# Substitutions in a minibinder against archaeal A-type ATP synthase subunit F

A lone phenylalanine is the only aromatic residue at the site examined on subunit F of the archaeal A-type ATP synthase, a surface formed from helices, loops and largely aliphatic strands. A 92-residue minibinder faced this site with its second and third helices.

Target sequence: MEIAVIGSQDFIVGFRLAGIRKVHETTSETIQDRIIQILESEDIGILVINMKEMERLPSALRERLEESSSPVVIPVGTEEGDMRDKVRRAIGVDLYKGA

Starting binder sequence: SALKAVFERMAEEYLRGFRREYGYPLSPKSERLVRRVINALRLMVREEAREEGIEDENDFNEITRALIRRARGIALLIFNLIAEKDLMERAQ

All structures were modelled, and every binding outcome is a prediction drawn from them rather than a measurement. A script chose the binder substitutions, and each mutant was compared with the template, meaning the best design up to that point.

## 1. p.Leu81Phe/p.Glu84Phe

In binder helix 3, Leu81 lay against target Phe15 and Val76, and Glu84 formed a salt bridge with target Lys86. The mutant was predicted to bind worse and was dropped. It could not be placed reliably on the target, so added bulk and the lost charge both remained possible causes.

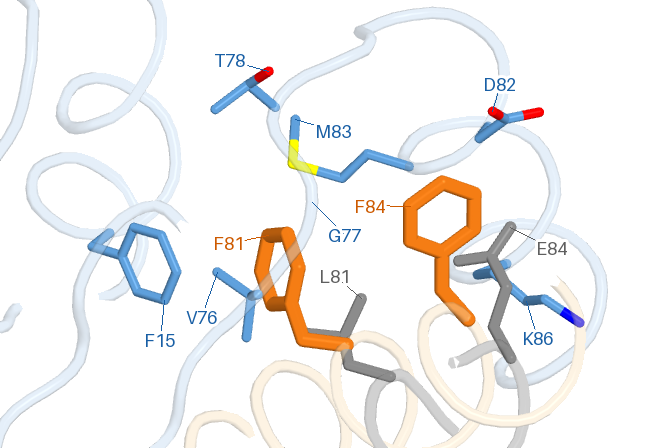
Binder p.Leu81Phe/p.Glu84Phe near target Phe15, Val76 and Lys86, with old side chains gray, new ones orange and target residues blue. Here and below, any dashes link polar atoms that lie close in one sampled model; some don't hold up in repeat predictions, and the text doesn't count them.

## 2. p.Ala40Tyr/p.Met88Thr

Binder Ala40, in helix 2, rested on target Ile46, while Met88, in helix 3, grazed target Gly77. The substitutions rendered the binder less potent in the prediction, and the template stood. No dependable complex emerged; tyrosine may have been too large for the alanine's space, although it was not tested alone.

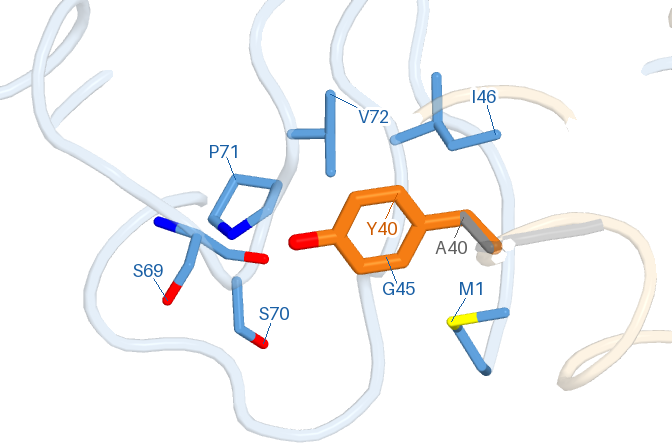
Binder p.Ala40Tyr, laid onto the template's pose, near target Met1, Gly45 and Ile46.

## 3. p.Arg36Tyr/p.Glu84Asn

Binder Arg36, in helix 2, touched target Val72 and hydrogen-bonded to the backbone of target Ser68; Glu84 paired with target Lys86. The effect was to reduce predicted binding, and neither substitution was kept. The binding mode was uncertain, but losing either polar interaction could have contributed.

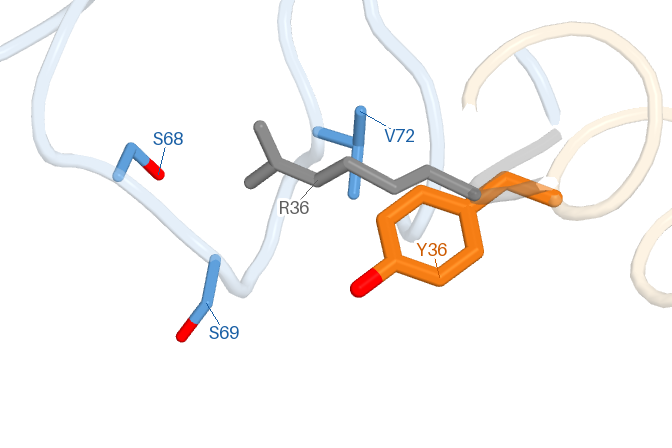
Binder p.Arg36Tyr beside target Ser68, Ser69 and Val72.

## 4. p.Met44Trp

Binder Met44, in helix 2, contacted target Met1 and Ile3. Computed binding showed a loss relative to the template, which was retained. No trustworthy arrangement was obtained, possibly because a large, rigid indole could not fit where flexible methionine had.

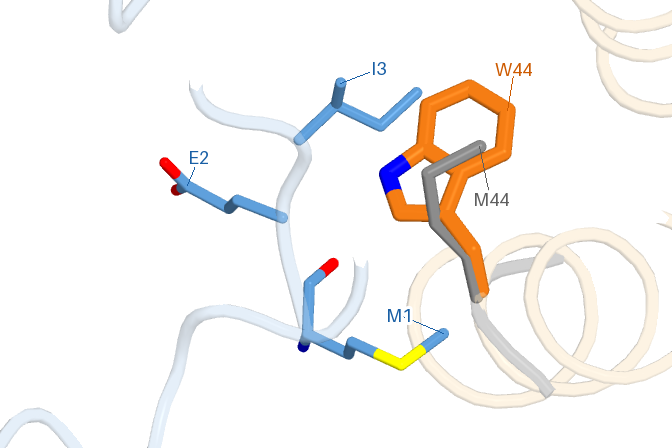
Binder p.Met44Trp, laid onto the template's pose, near target Met1, Glu2 and Ile3.

## 5. p.Glu47Trp/p.Met88Tyr

Binder Glu47, in helix 2, hydrogen-bonded to the backbone of target Met1, and Met88 brushed target Gly77. The mutant was predicted to bind about as well and was not adopted. Trp47 scarcely reached target Met1, while Tyr88 settled against target Thr78, perhaps offsetting the lost bond.

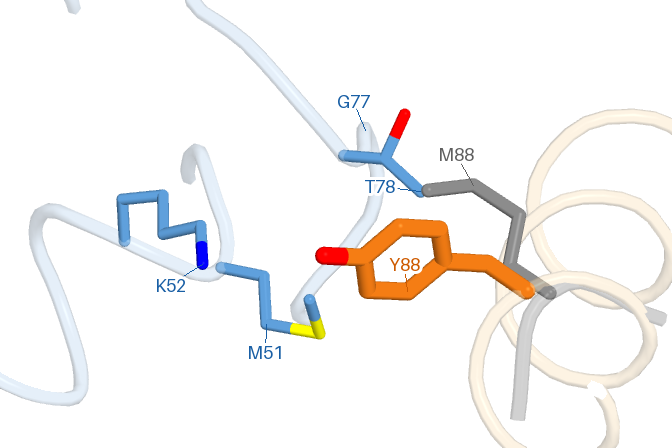
Binder p.Met88Tyr near target Met51, Gly77 and Thr78.

## 6. p.Leu76Arg/p.Lys85Val

In binder helix 3, Leu76 touched target Ala90, and Lys85 lay against target Met51 and Pro75. The pair rendered the binder far more potent in the prediction, and this mutant became the template.

Arg76 still touched target Ala90, adding a hydrogen bond to its backbone and a salt bridge with target Asp94. Val85 met target Met51 and Val76, and binder Met44 gained contact with target Glu2. Placing a positive charge beside an acid and removing one from a nonpolar patch could both have helped, but their contributions were not separated.

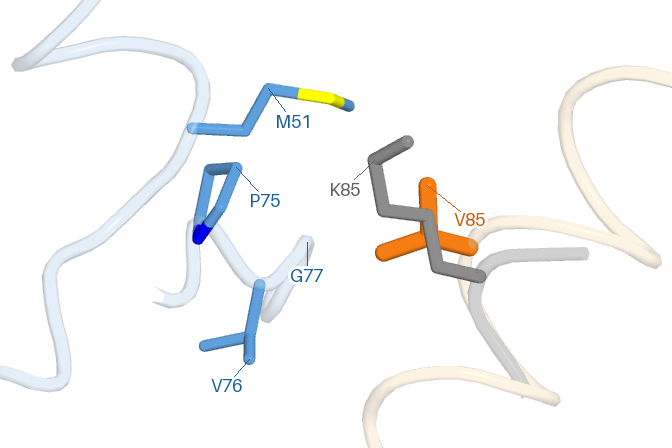
Binder p.Lys85Val near target Met51, Pro75 and Val76.

## 7. p.Arg76Asn/p.Val85Ala

Binder Arg76 engaged target Ala90 and Asp94, while Val85 covered target Met51 and Val76. These substitutions reduced predicted binding and were discarded. Asn76 only skimmed target Ala90, Ala85 hardly reached target Met51 and Gly77, and binder Glu84 lost its packing against target Lys86. The replacements were probably too short to span the interface.

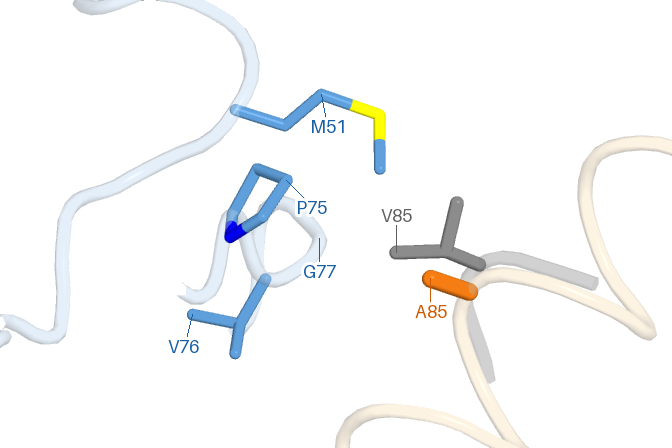
Binder p.Val85Ala near target Met51, Val76 and Gly77.

## 8. p.Ile78Leu/p.Asn80Met

In binder helix 3, Ile78 contacted target Ile74, and Asn80 lightly touched target Ala90. Modelled binding showed a gain, and the mutant became the template. Leu78 reached both Ile46 and Ile74 of the target, while Met80 lay along target Lys86 and Ala90. Broader nonpolar contact at either position, or both, was the likely reason.

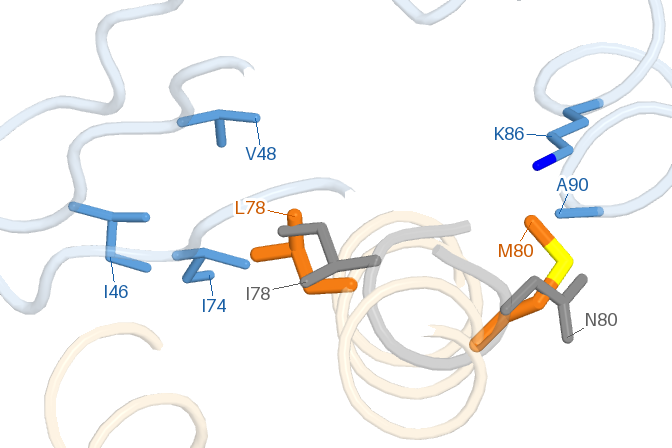
Binder p.Ile78Leu/p.Asn80Met with target Ile46, Ile74, Lys86 and Ala90.

## 9. p.Arg36Gly

In this template, binder Arg36 leaned on target Val72. The mutant was predicted to bind better and was carried forward. Gly36 made little contact itself, but binder Leu33, Val37 and Ala40 gained contacts with target Ile74, Ile46 and Met1, respectively, while binder Leu78 lost target Ile74. Removing the long side chain may have let helix 2 settle more closely.

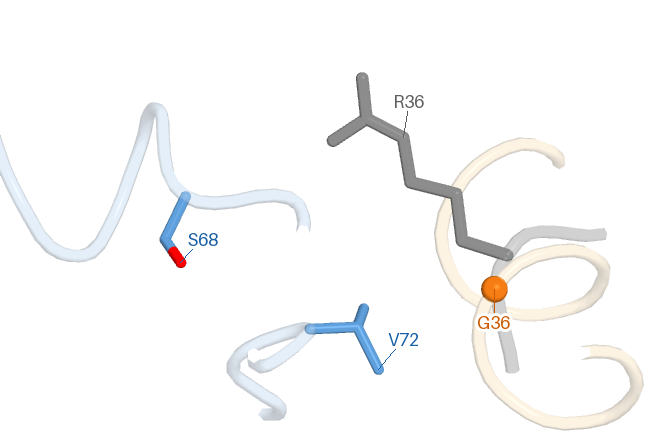
Binder p.Arg36Gly beside target Ser68 and Val72.

## 10. p.Glu47Ala/p.Arg76His

Binder Glu47 bonded to the backbone of target Met1, and Arg76 now simply rested against target Asp94. The substitutions left predicted binding essentially as it was, and the template stood. Ala47 lost the hydrogen bond, whereas His76 touched target Ala90 and bonded to its backbone. Contact with target Lys86 passed from binder Met80 to Leu81, so gains and losses may have balanced.

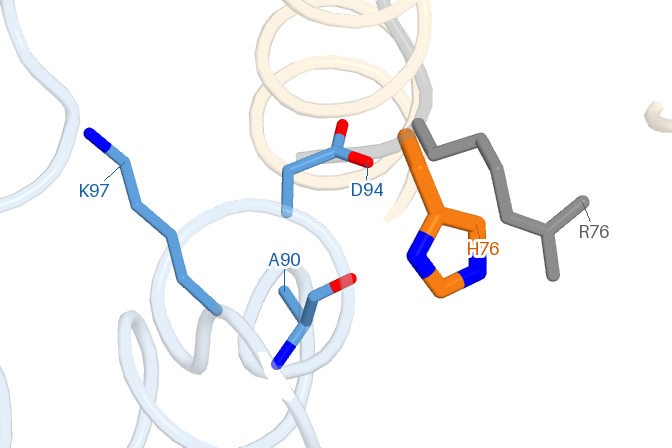
Binder p.Arg76His near target Ala90, Asp94 and Lys97.

## 11. p.Met44Ile/p.Met88Leu

Binder Met44 lay on target Met1 and Ile3, and Met88 on target Gly77. Computed binding was on a par with the template, which was kept. Ile44 preserved both contacts and added target Glu2, while Leu88 merely grazed target Met51. Isoleucine appeared to be an adequate nonpolar stand-in.

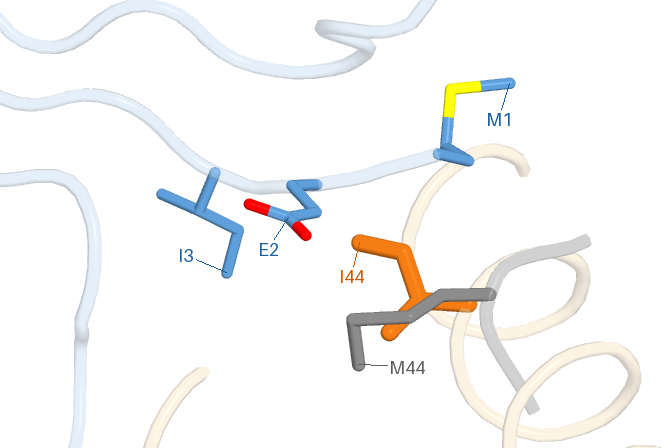
Binder p.Met44Ile beside target Met1, Glu2 and Ile3.

## 12. p.Arg70Val/p.Met80Arg

Binder Arg70, in helix 3, hydrogen-bonded to the backbone of target Gly19, and Met80 covered target Lys86 and Ala90. The mutant was predicted to bind far worse and was rejected. Val70 only brushed target Leu95, and Arg80 found no lasting partner. The lost bond, the lost packing and possible repulsion by target Lys86 may all have contributed.

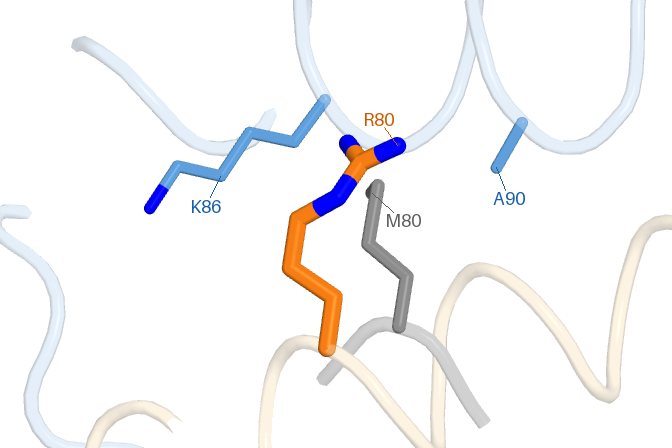
Binder p.Met80Arg near target Lys86 and Ala90.

## 13. p.Leu33Phe/p.Leu43Phe

In binder helix 2, Leu33 touched target Ile74, and Leu43 touched target Met1. The substitutions lowered the binder's expected potency and were not retained. Phe33 spread across target Val72, Ile74 and Pro75, and Phe43 stayed on target Met1. Despite some new contacts elsewhere, binder Val37, Leu41 and Met44 lost target Ile74, Ile46 and Met1, respectively, suggesting that the rings displaced the helix.

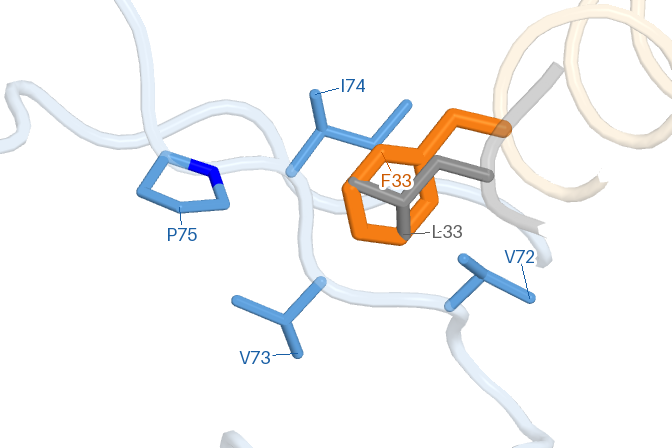
Binder p.Leu33Phe near target Val72, Ile74 and Pro75.

## 14. p.Arg76Lys/p.Leu81Phe

Binder Arg76 touched target Asp94, and Leu81 sat among target Phe15, Val76 and Met83. The pair left modelled binding much as it was, so the template remained. Lys76 held no persistent contact, whereas Phe81 kept the leucine's partners and added target Ile74. The two effects may have cancelled, or each may have been small.

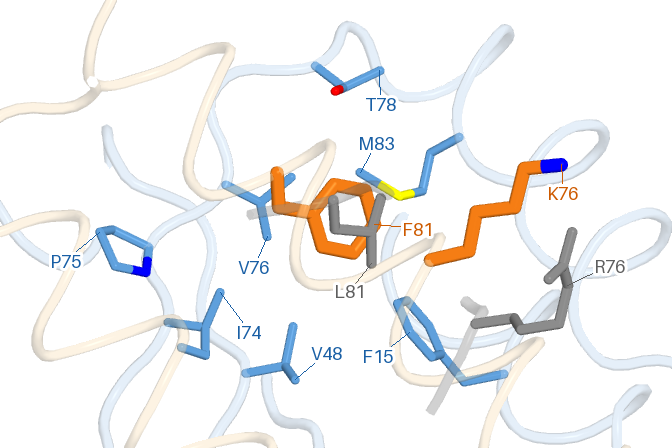
Binder p.Arg76Lys/p.Leu81Phe with target Phe15, Ile74, Val76 and Met83.

## 15. p.Met44Leu/p.Ile74Val

Binder Met44 and binder Ile74, from helices 2 and 3, converged on target Ile3, with Met44 also touching target Met1. Predicted binding showed a loss, and the template was retained. Leu44 kept only target Ile3, and binder Val74 made just glancing contacts with target Ile3, Ala18 and Ile91. Shorter reach at either position probably loosened this cluster.

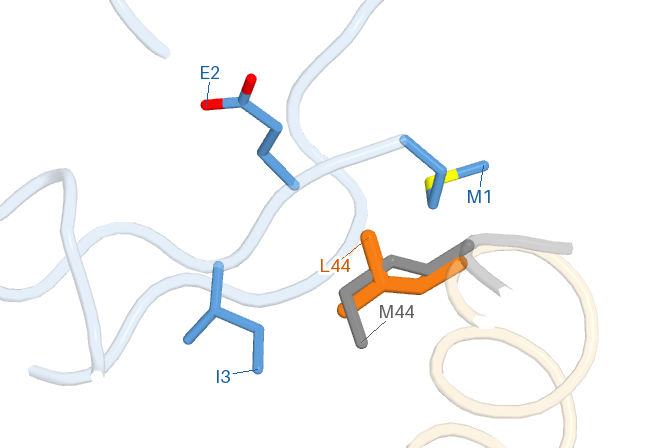
Binder p.Met44Leu beside target Met1, Glu2 and Ile3.

## 16. p.Leu81Phe

Binder Leu81, which contacted target Phe15, Val76 and Met83, was here replaced alone. The mutant was predicted to bind about as well and was not adopted. Phe81 met the same residues, so the pocket apparently accommodated a phenyl ring. This cast suspicion on p.Glu84Phe in mutant 1, although that template differed.

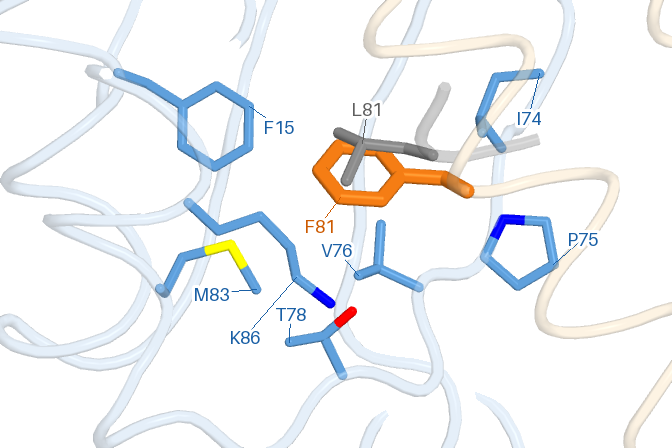
Binder p.Leu81Phe among target Phe15, Val76 and Met83.

## 17. p.Arg70Asn/p.Leu81Trp

Binder Arg70 bonded to the backbone of target Gly19, and Leu81 occupied the pocket beside target Phe15. The substitutions rendered the binder less potent in the model and were dropped. Asn70 had no stable partner. Trp81 additionally reached target Val48, Ile74 and Val87, but binder Val37, Ala40 and Leu77 lost target Ile46, Met1 and Phe15, respectively. Either the missing bond or crowding by the indole could explain the result.

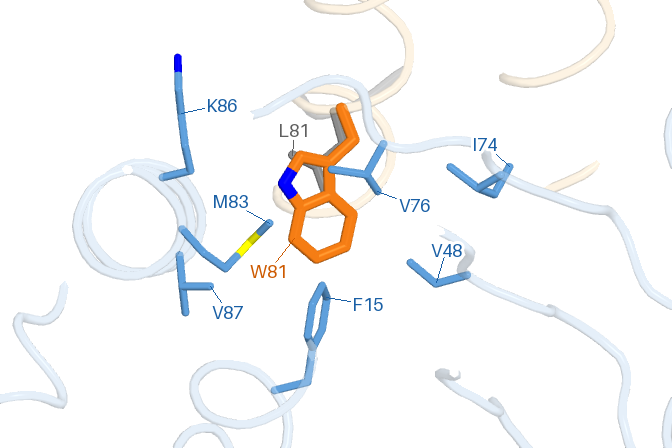
Binder p.Leu81Trp among target Phe15, Val48, Ile74 and Val87.

## 18. p.Gly36Arg/p.Met44Ile

Binder Gly36 hardly touched target Val72, and Met44 lay on target Met1 and Ile3. The substitutions left predicted binding about where it was, and the template stood. Arg36 returned to target Val72, and Ile44 added target Glu2. The helix 2 contacts gained in mutant 9 disappeared, while binder Leu78 regained target Ile74. The contacts did not clearly explain why restoring arginine carried no evident cost here.

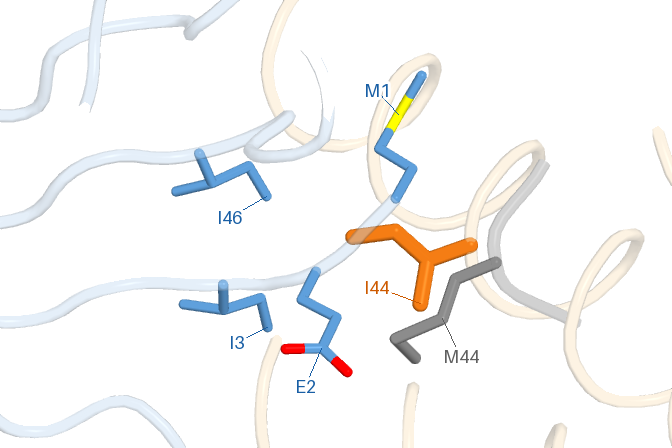
Binder p.Met44Ile near target Met1, Glu2, Ile3 and Ile46.

## The best design and what the target favored

Mutant 9 was the best design overall, carrying p.Arg36Gly/p.Leu76Arg/p.Ile78Leu/p.Asn80Met/p.Lys85Val. It was predicted to bind far better than the starting binder, and its interface was modelled with confidence.

Final binder sequence: SALKAVFERMAEEYLRGFRREYGYPLSPKSERLVRGVINALRLMVREEAREEGIEDENDFNEITRALIRRARGIARLLFMLIAEVDLMERAQ

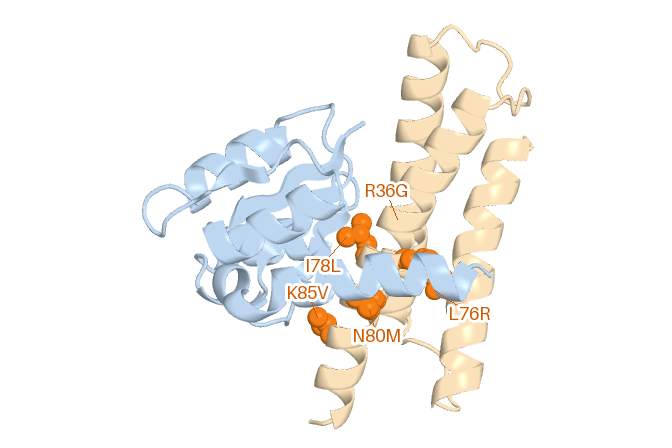
The final complex, with the target pale blue, the binder pale orange and side chains that differ from the start shown as orange spheres.

The predictions favored a mainly aliphatic binding face. On binder helix 2, Leu33, Val37, a small Ala40 and Leu41 covered target Ile46 and Ile74, while Met44 joined binder Ile74 at target Ile3. On helix 3, Leu77 and Leu81 met target Phe15, Leu78 met target Ile46, Met80 lay along target Lys86 and Ala90, and Val85 covered target Met51 and Val76. Isoleucine at binder position 44 and phenylalanine at 81 were tolerated, and glycine was preferred to arginine at 36 when changed alone.

Around this core, the predictions favored keeping binder Arg70 at the backbone of target Gly19 and Glu84 opposite target Lys86. Arginine suited binder position 76, near target Asp94, although mutants carrying histidine or lysine fared similarly. Binder positions 47 and 88 appeared permissive.

The predictions disfavored tryptophan at binder position 44. With less certainty, because the substitutions came in pairs, they also disfavored aromatic rings at 33, 36, 40 and 43, tryptophan at 81, a positive charge at 80, and trimming 74 to valine, 76 to asparagine or 85 to alanine. Extra contacts made by a bulky residue brought no predicted benefit when neighboring residues lost theirs.